The target was a type II toxin-antitoxin system mRNA interferase toxin of the RelE/StbE family, from a Myxococcales bacterium.

Target sequence: MNLTRRVQKQILKLPAHVQRKLLTWSRMVGKLGLEEVRKVPGWHDEPLVGPRRDSRSIRLSRAYRAMYRVVQDRGEEVVSVEEVNKHDY

Starting minibinder: MTEEERQERFRKAYAKIAEEILKRGLSGVERVEPTYEEDGDDAFLRARFKNAEGNVVLDLDLDEDDVEGGEAIIDPLLAAIEVVTFTLSGVSLN

Predicted starting complex, target first:
């Protein structure tokens, strides 16, 4: 999983349980691949529309979501987490 | 749903997952100790996985989305748990 420095700083500011949820997802993806993880209902893995249509979101908690896309890195598909947002309050 | 009903649903989901984790004998994990946690509007059950020395080697949270997933989350979660240590500041992600 690839993270920019900006996204790394976003992650470190999240509540600890949200951080652990993202890491759990990353481990699932690493072991099973995205296709299998997308079948798990609790993640709510959905495509974005409009200008971000190559990106997808997952739900980390009631308030937090992560956006990601799949990129090529040295000939391999790599998950790149692009943003972690507090959805609403 | 009452707060007591929510906690009982989390406890039941946790019991299934903990039973499977311990039954499969994951490397480095000897037992799992749950605690119920709240943070703002988020409620979750924190599953602490411990090694033979009693040190926490992995924390996993089970929340309402995991309860929604039911038994479907168990195999993916077990596949994810093979890692015995975790921190975002020092984690190597593939």
């Amino acid at each position: 999983m690839n993270l920019t420095r900006r996204v790394q700083k976003q992650i470190l500011k999240l509540p600890a349980h949200v951080q652990r949820k993202l890491l759990t997802w990353s481990r699932m993806v690493g072991k099973l691949g995205l296709e299998e993880v997308r079948k798990v209902p609790g993640w709510h893995d959905e495509p974005l529309v409009g200008p971000r249509r190559d990106s997808r979101s997952i739900r980390l908690s009631r308030a937090y979501r992560a956006m990601y896309r799949v990129v090529q890195d040295r000939g391999e598909e790599v998950v790149s987490v692009e943003e972690v947002n507090k959805h609403d309050y | 749903m009452t707060e007591e009903e929510r906690q009982e649903r989390f406890r039941k989901a946790y019991a299934k997952i903990a039973e499977e984790i311990l039954k499969r004998g994951l490397s480095g994990v000897e037992r799992v100790e749950p605690t119920y946690e709240e943070d703002g509007d988020d409620a979750f059950l924190r599953a602490r996985f411990k090694n033979a020395e009693g040190n926490v080697v992995l924390d996993l949270d089970l929340d309402e989305d995991d309860v929604e997933g039911g038994e479907a989350i168990i195999d993916p979660l077990l596949a994810a748990i093979e890692v015995v240590t975790f921190t975002l500041s020092g984690v190597s992600l593939n």

All structures and binding outcomes were computed, and none was tested by experiment.

## Round 1: D42H/E64I

D42H/E64I in the binder was expected to lower affinity for the target. D42, on strand 2, had hydrogen-bonded to target H17, S61 and the R62 backbone, while E64, on helix 2, had formed salt bridges with R59 and R62. The mutant could not be placed reliably, perhaps because it had lost acids facing a basic patch. The starting design remained the running best.

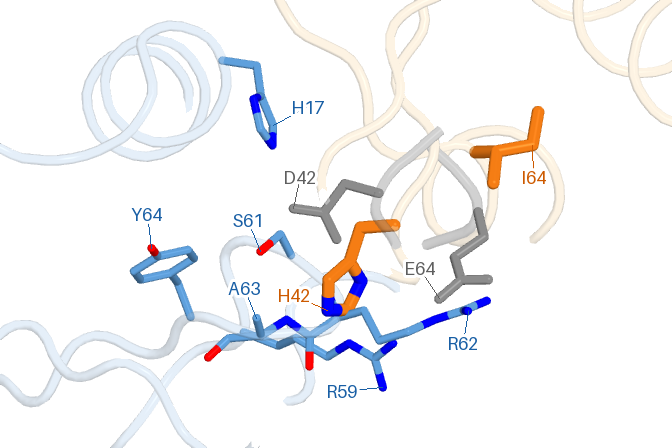
D42H/E64I overlaid on the earlier pose near target H17, R59, S61 and R62, with old side chains gray, new ones orange and target residues blue. Each close-up shows one of several predicted models, with close polar atoms joined by dashes; some don't hold up in repeat predictions, and the text doesn't count them.

## Round 2: D39H/D42L

The D39H/D42L mutant was predicted to bind less avidly than the running best. Binder D39, on strand 1, had rested against target H17, and leucine could not reproduce the side-chain hydrogen bonds of D42. Again no dependable pose emerged. Both rounds implicated D42, though neither isolated it.

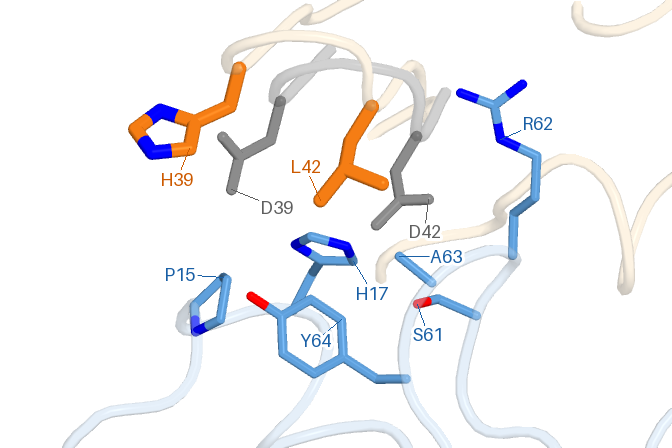
D39H/D42L beside target H17, S61 and R62.

## Round 3: R46Y/P76I/V83I

For R46Y/P76I/V83I, the computed verdict was a loss. Binder R46 had sat near the like-charged target R20, P76 on helix 3 against M28, L32 and V40, and V83 against R27. Any relief of repulsion was apparently outweighed, but the uncertain pose left the cause open.

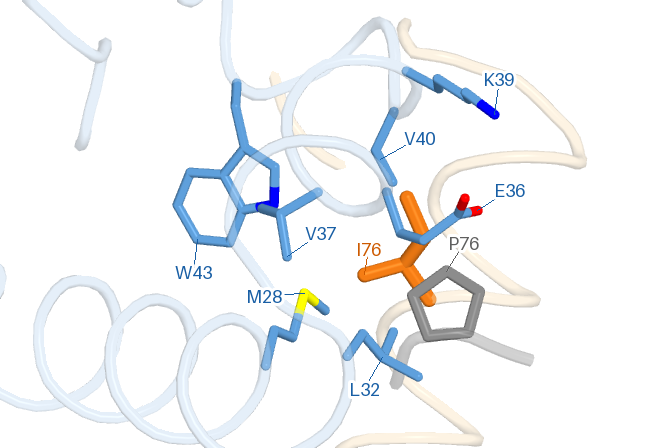
P76I overlaid on the earlier pose near target M28, L32 and V40.

## Round 4: D61N

Modelling placed D61N above the running best. On strand 3, the aspartate had touched target H17 and formed a salt bridge with R20. Asparagine hydrogen-bonded to R20 and the H17 backbone and lay against H17, R20 and K21. An amide can donate as well as accept hydrogen bonds, which probably repaid the lost charge. D61N was carried forward.

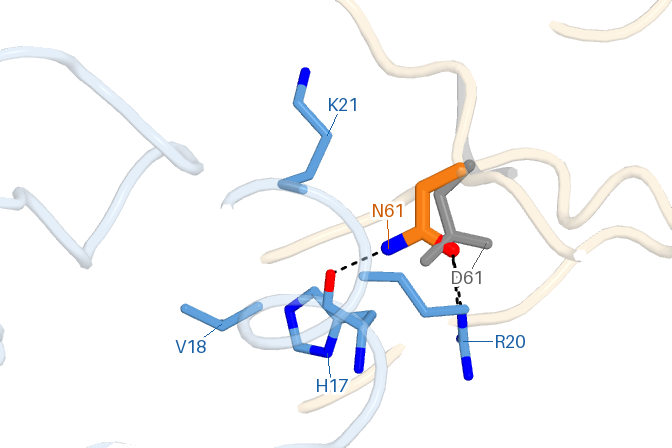
D61N among target H17, R20 and K21.

## Round 5: V91F

V91F was expected to leave affinity essentially intact. Neither side chain made lasting contact from this loop, although binder A79 lost touch with target K31, and V84 and L93 with R27. The mutation was not kept.

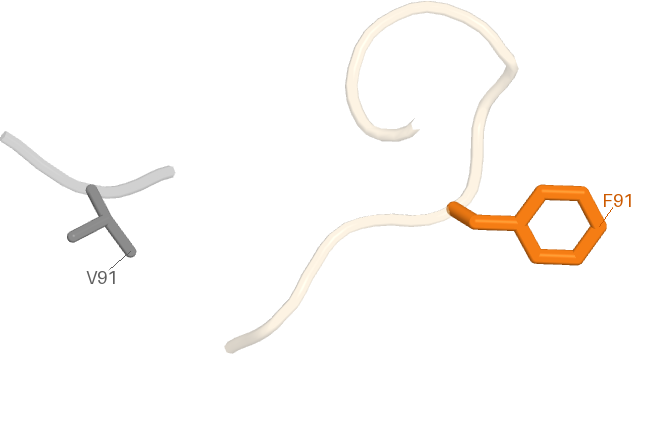
V91F, with the old binder overlaid on the new pose and no target residue close enough to draw.

## Round 6: D65W/A79Y

The D65W/A79Y mutant was predicted to bind less tightly than the running best. On helix 2, tryptophan still touched target H44 and R59 but gave up the aspartate's hydrogen bond and salt bridge to them. On helix 3, tyrosine only grazed L32, where alanine had fitted against K31 and L32. The binder shifted and its I73 and P76 left target M28, suggesting that the added bulk was poorly accommodated.

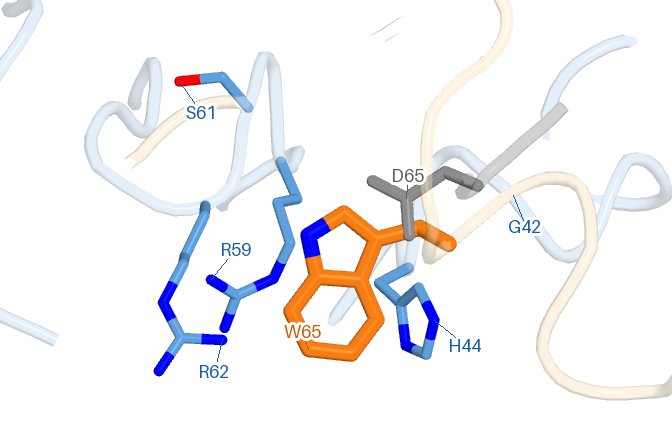
D65W near target G42, H44 and R59.

## Round 7: G69S

The computed verdict on G69S was a gain. The glycine, on helix 2, had only brushed target P41, whereas serine hydrogen-bonded to the G42 backbone. A small hydroxyl evidently suited this exposed stretch of main chain, and G69S joined the running best.

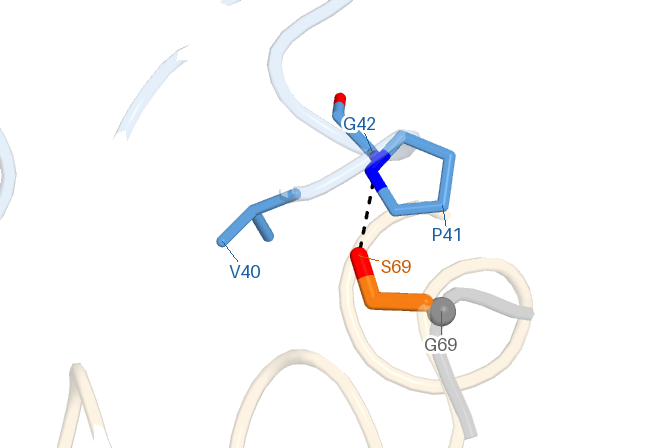
G69S beside target V40, P41 and G42.

## Round 8: D65E/D66N

Modelling placed D65E/D66N far below the running best. These helix 2 aspartates had formed salt bridges with target R59 and K21, respectively. With one lengthened and the other neutralized, no reliable pose was found. Reach, charge or both may have mattered.

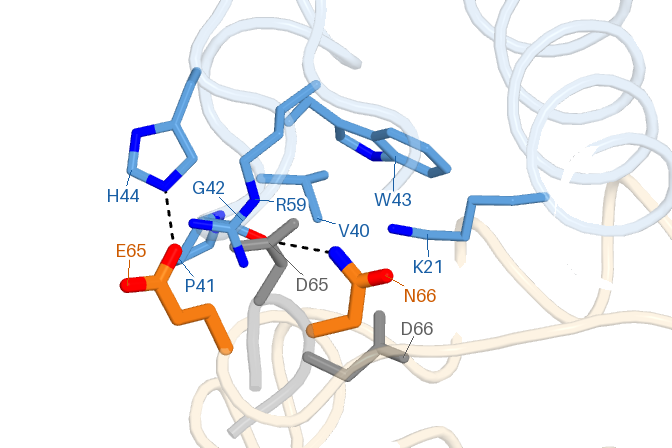
D65E/D66N near target K21, G42 and R59.

## Round 9: L77Q

L77Q was expected to lower affinity. Both side chains lay against target M28 from helix 3, so the contacts alone did not explain the loss. A polar amide was presumably a poorer partner than leucine for the nonpolar methionine.

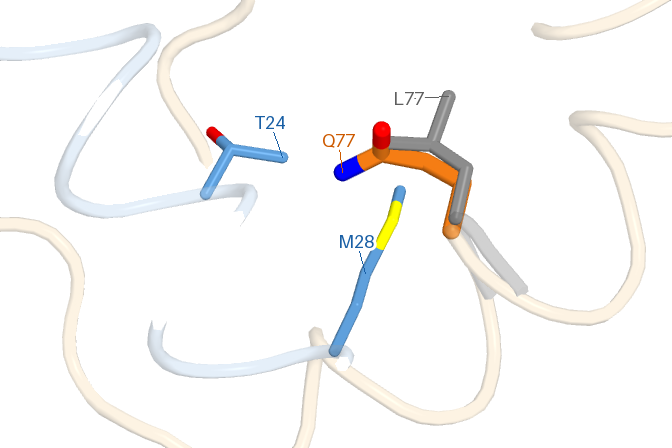
L77Q near target T24 and M28.

## Round 10: E64D/V83A

The E64D/V83A mutant was predicted to bind about as well as the running best. The shorter acid at binder position 64 exchanged a salt bridge with target R59 for one with R62, and alanine lost only the valine's glancing contact with R27 and K31. Neither mutation was kept.

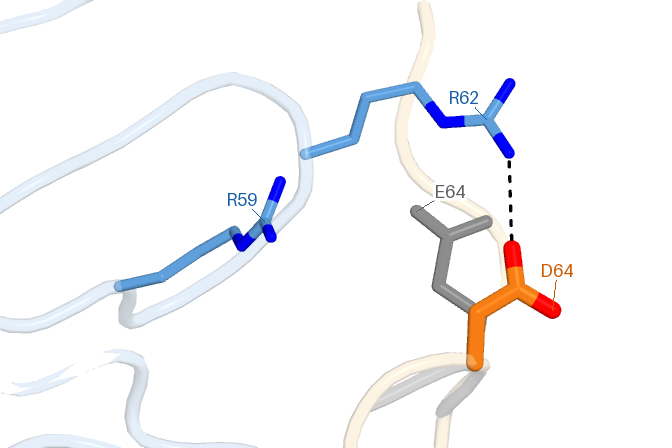
E64D with target R59 and R62.

## Round 11: A80L/L93F

For A80L/L93F, the computed verdict was a gain. Like alanine, L80 on helix 3 met target R27 and M28, while loop position 93 had no stable contact before or after. Binder V83 reached target K31, although I73 and P76 left V40, and A79 left L32. Fuller coverage of M28 by leucine was a plausible cause, but was not isolated. Both mutations were carried forward.

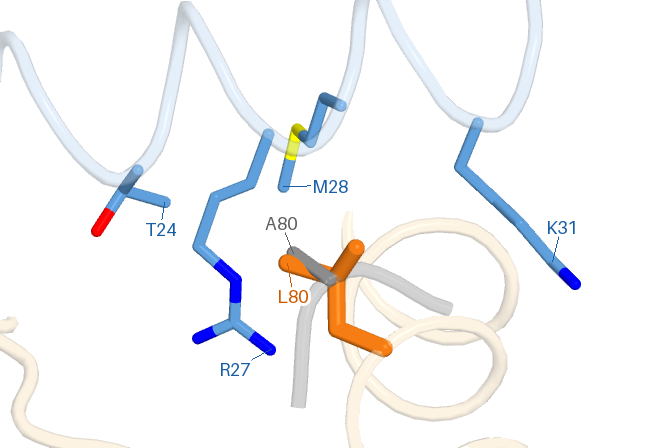
A80L near target T24, R27, M28 and K31.

## Round 12: V57P/L58I

Modelling placed V57P/L58I far below the running best. These strand 3 residues lost only marginal contact with target R27, too little to explain so large a drop. Proline lacks a backbone NH and may have disrupted the binder's own sheet.

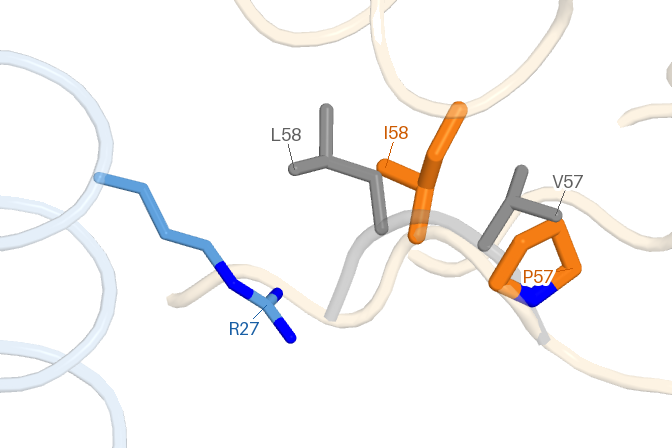
V57P/L58I near target R27.

## Round 13: D59S/N61Q/I73W

D59S/N61Q/I73W was expected to lower affinity sharply. Binder D59 had lain against target R20, N61 had hydrogen-bonded to R20 and the H17 backbone, and I73 had touched M28. The mutant had no trustworthy pose. The lost acid, longer amide or bulky indole could each have contributed.

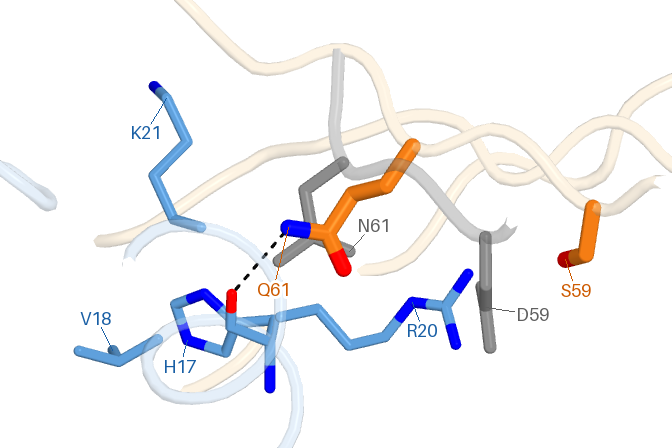
D59S/N61Q near target H17, R20 and K21.

## Round 14: D39E/G40D/L60F

The D39E/G40D/L60F mutant was predicted to bind more avidly than the running best. Binder E39 preserved the hydrogen bond to target H17, D40 in the adjoining loop skimmed P15 and H17, and F60 on strand 3 only grazed R20 and T24, where leucine had rested on T24. Binder A79 regained target L32 and the L80 backbone hydrogen-bonded to R27, while N61 packed less closely and E64 lost its salt bridge with R59.

Extra negative charge may have suited the basic surface, but these mixed changes singled out no cause. All three mutations were kept.

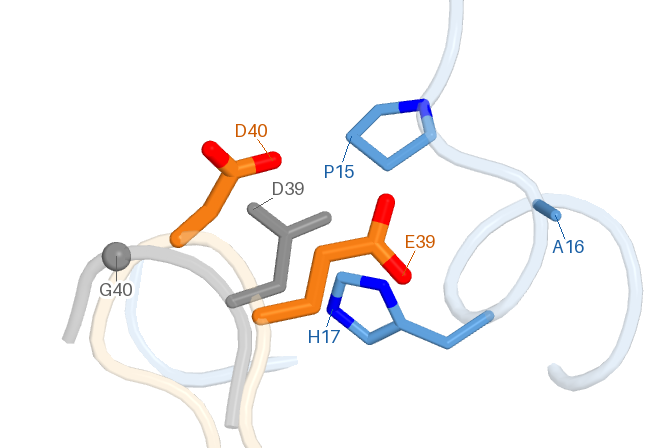
D39E/G40D beside target P15, A16 and H17.

## Round 15: V91F

Retested on this background, V91F drew a neutral computed verdict. The position still had no lasting target contact, and the binder's L80 backbone lost its hydrogen bond to target R27 at no evident cost. Valine stayed.

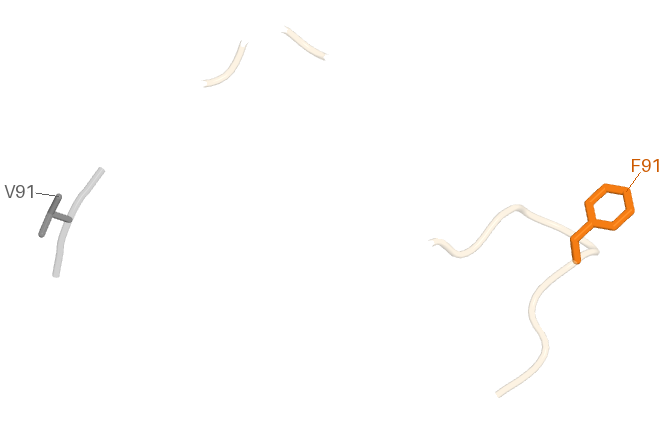
V91F, with the old binder overlaid on the new pose and no target residue within drawing range.

## Round 16: V83A

Modelling placed V83A about level with the running best. The loop valine had made no stable contact, and alanine merely brushed target K31. Binder A79 left target L32 and L80 lost its hydrogen bond to R27, suggesting that these contacts were dispensable. V83A was not adopted.

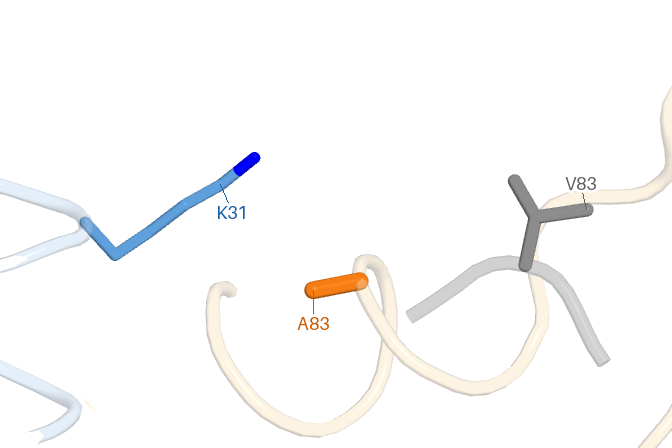
V83A near target K31, with the old binder overlaid on the new pose.

## What the predictions favored

The best design came from round 14 and carried D39E/G40D/L60F/D61N/G69S/A80L/L93F. It was predicted to bind far better than the start, with a confidently modelled interface.

Final sequence: MTEEERQERFRKAYAKIAEEILKRGLSGVERVEPTYEEEDDDAFLRARFKNAEGNVVLDFNLDEDDVESGEAIIDPLLALIEVVTFTLSGVSFN

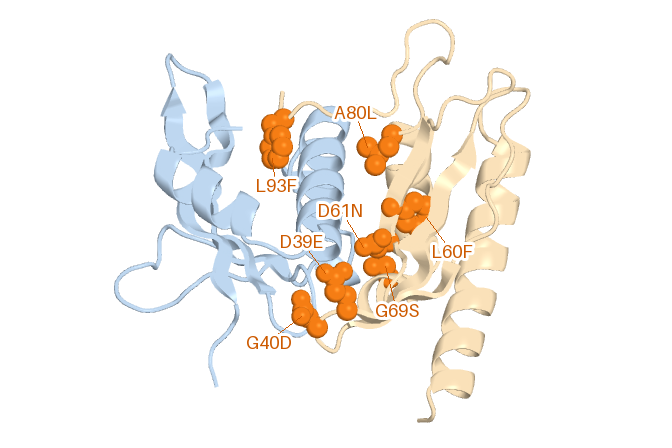
The final complex, with the target pale blue, the binder pale orange and side chains differing from the start as orange spheres.

The predictions favored acids facing the target's polar, basic surface: binder E39 and D42 at H17, D59 at R20, D63 and D66 at K21, D65 at R59, and E68 at H44. The clearest individual gains came from compact, neutral hydrogen-bonding side chains, with binder N61 engaging target R20 and the H17 backbone, and S69 the G42 backbone. The nonpolar patch around target M28 and L32 was best served by the aliphatic residues of binder helix 3: I73, P76, L77, A79 and L80. Binder positions 83 and 91 were indifferent to the substitutions tested singly.

The predictions disfavored a polar glutamine at binder position 77. On the weaker evidence of combined mutations, they also argued against replacing D42, D65 or D66, putting large aromatics at 65, 73 or 79, and introducing proline into strand 3.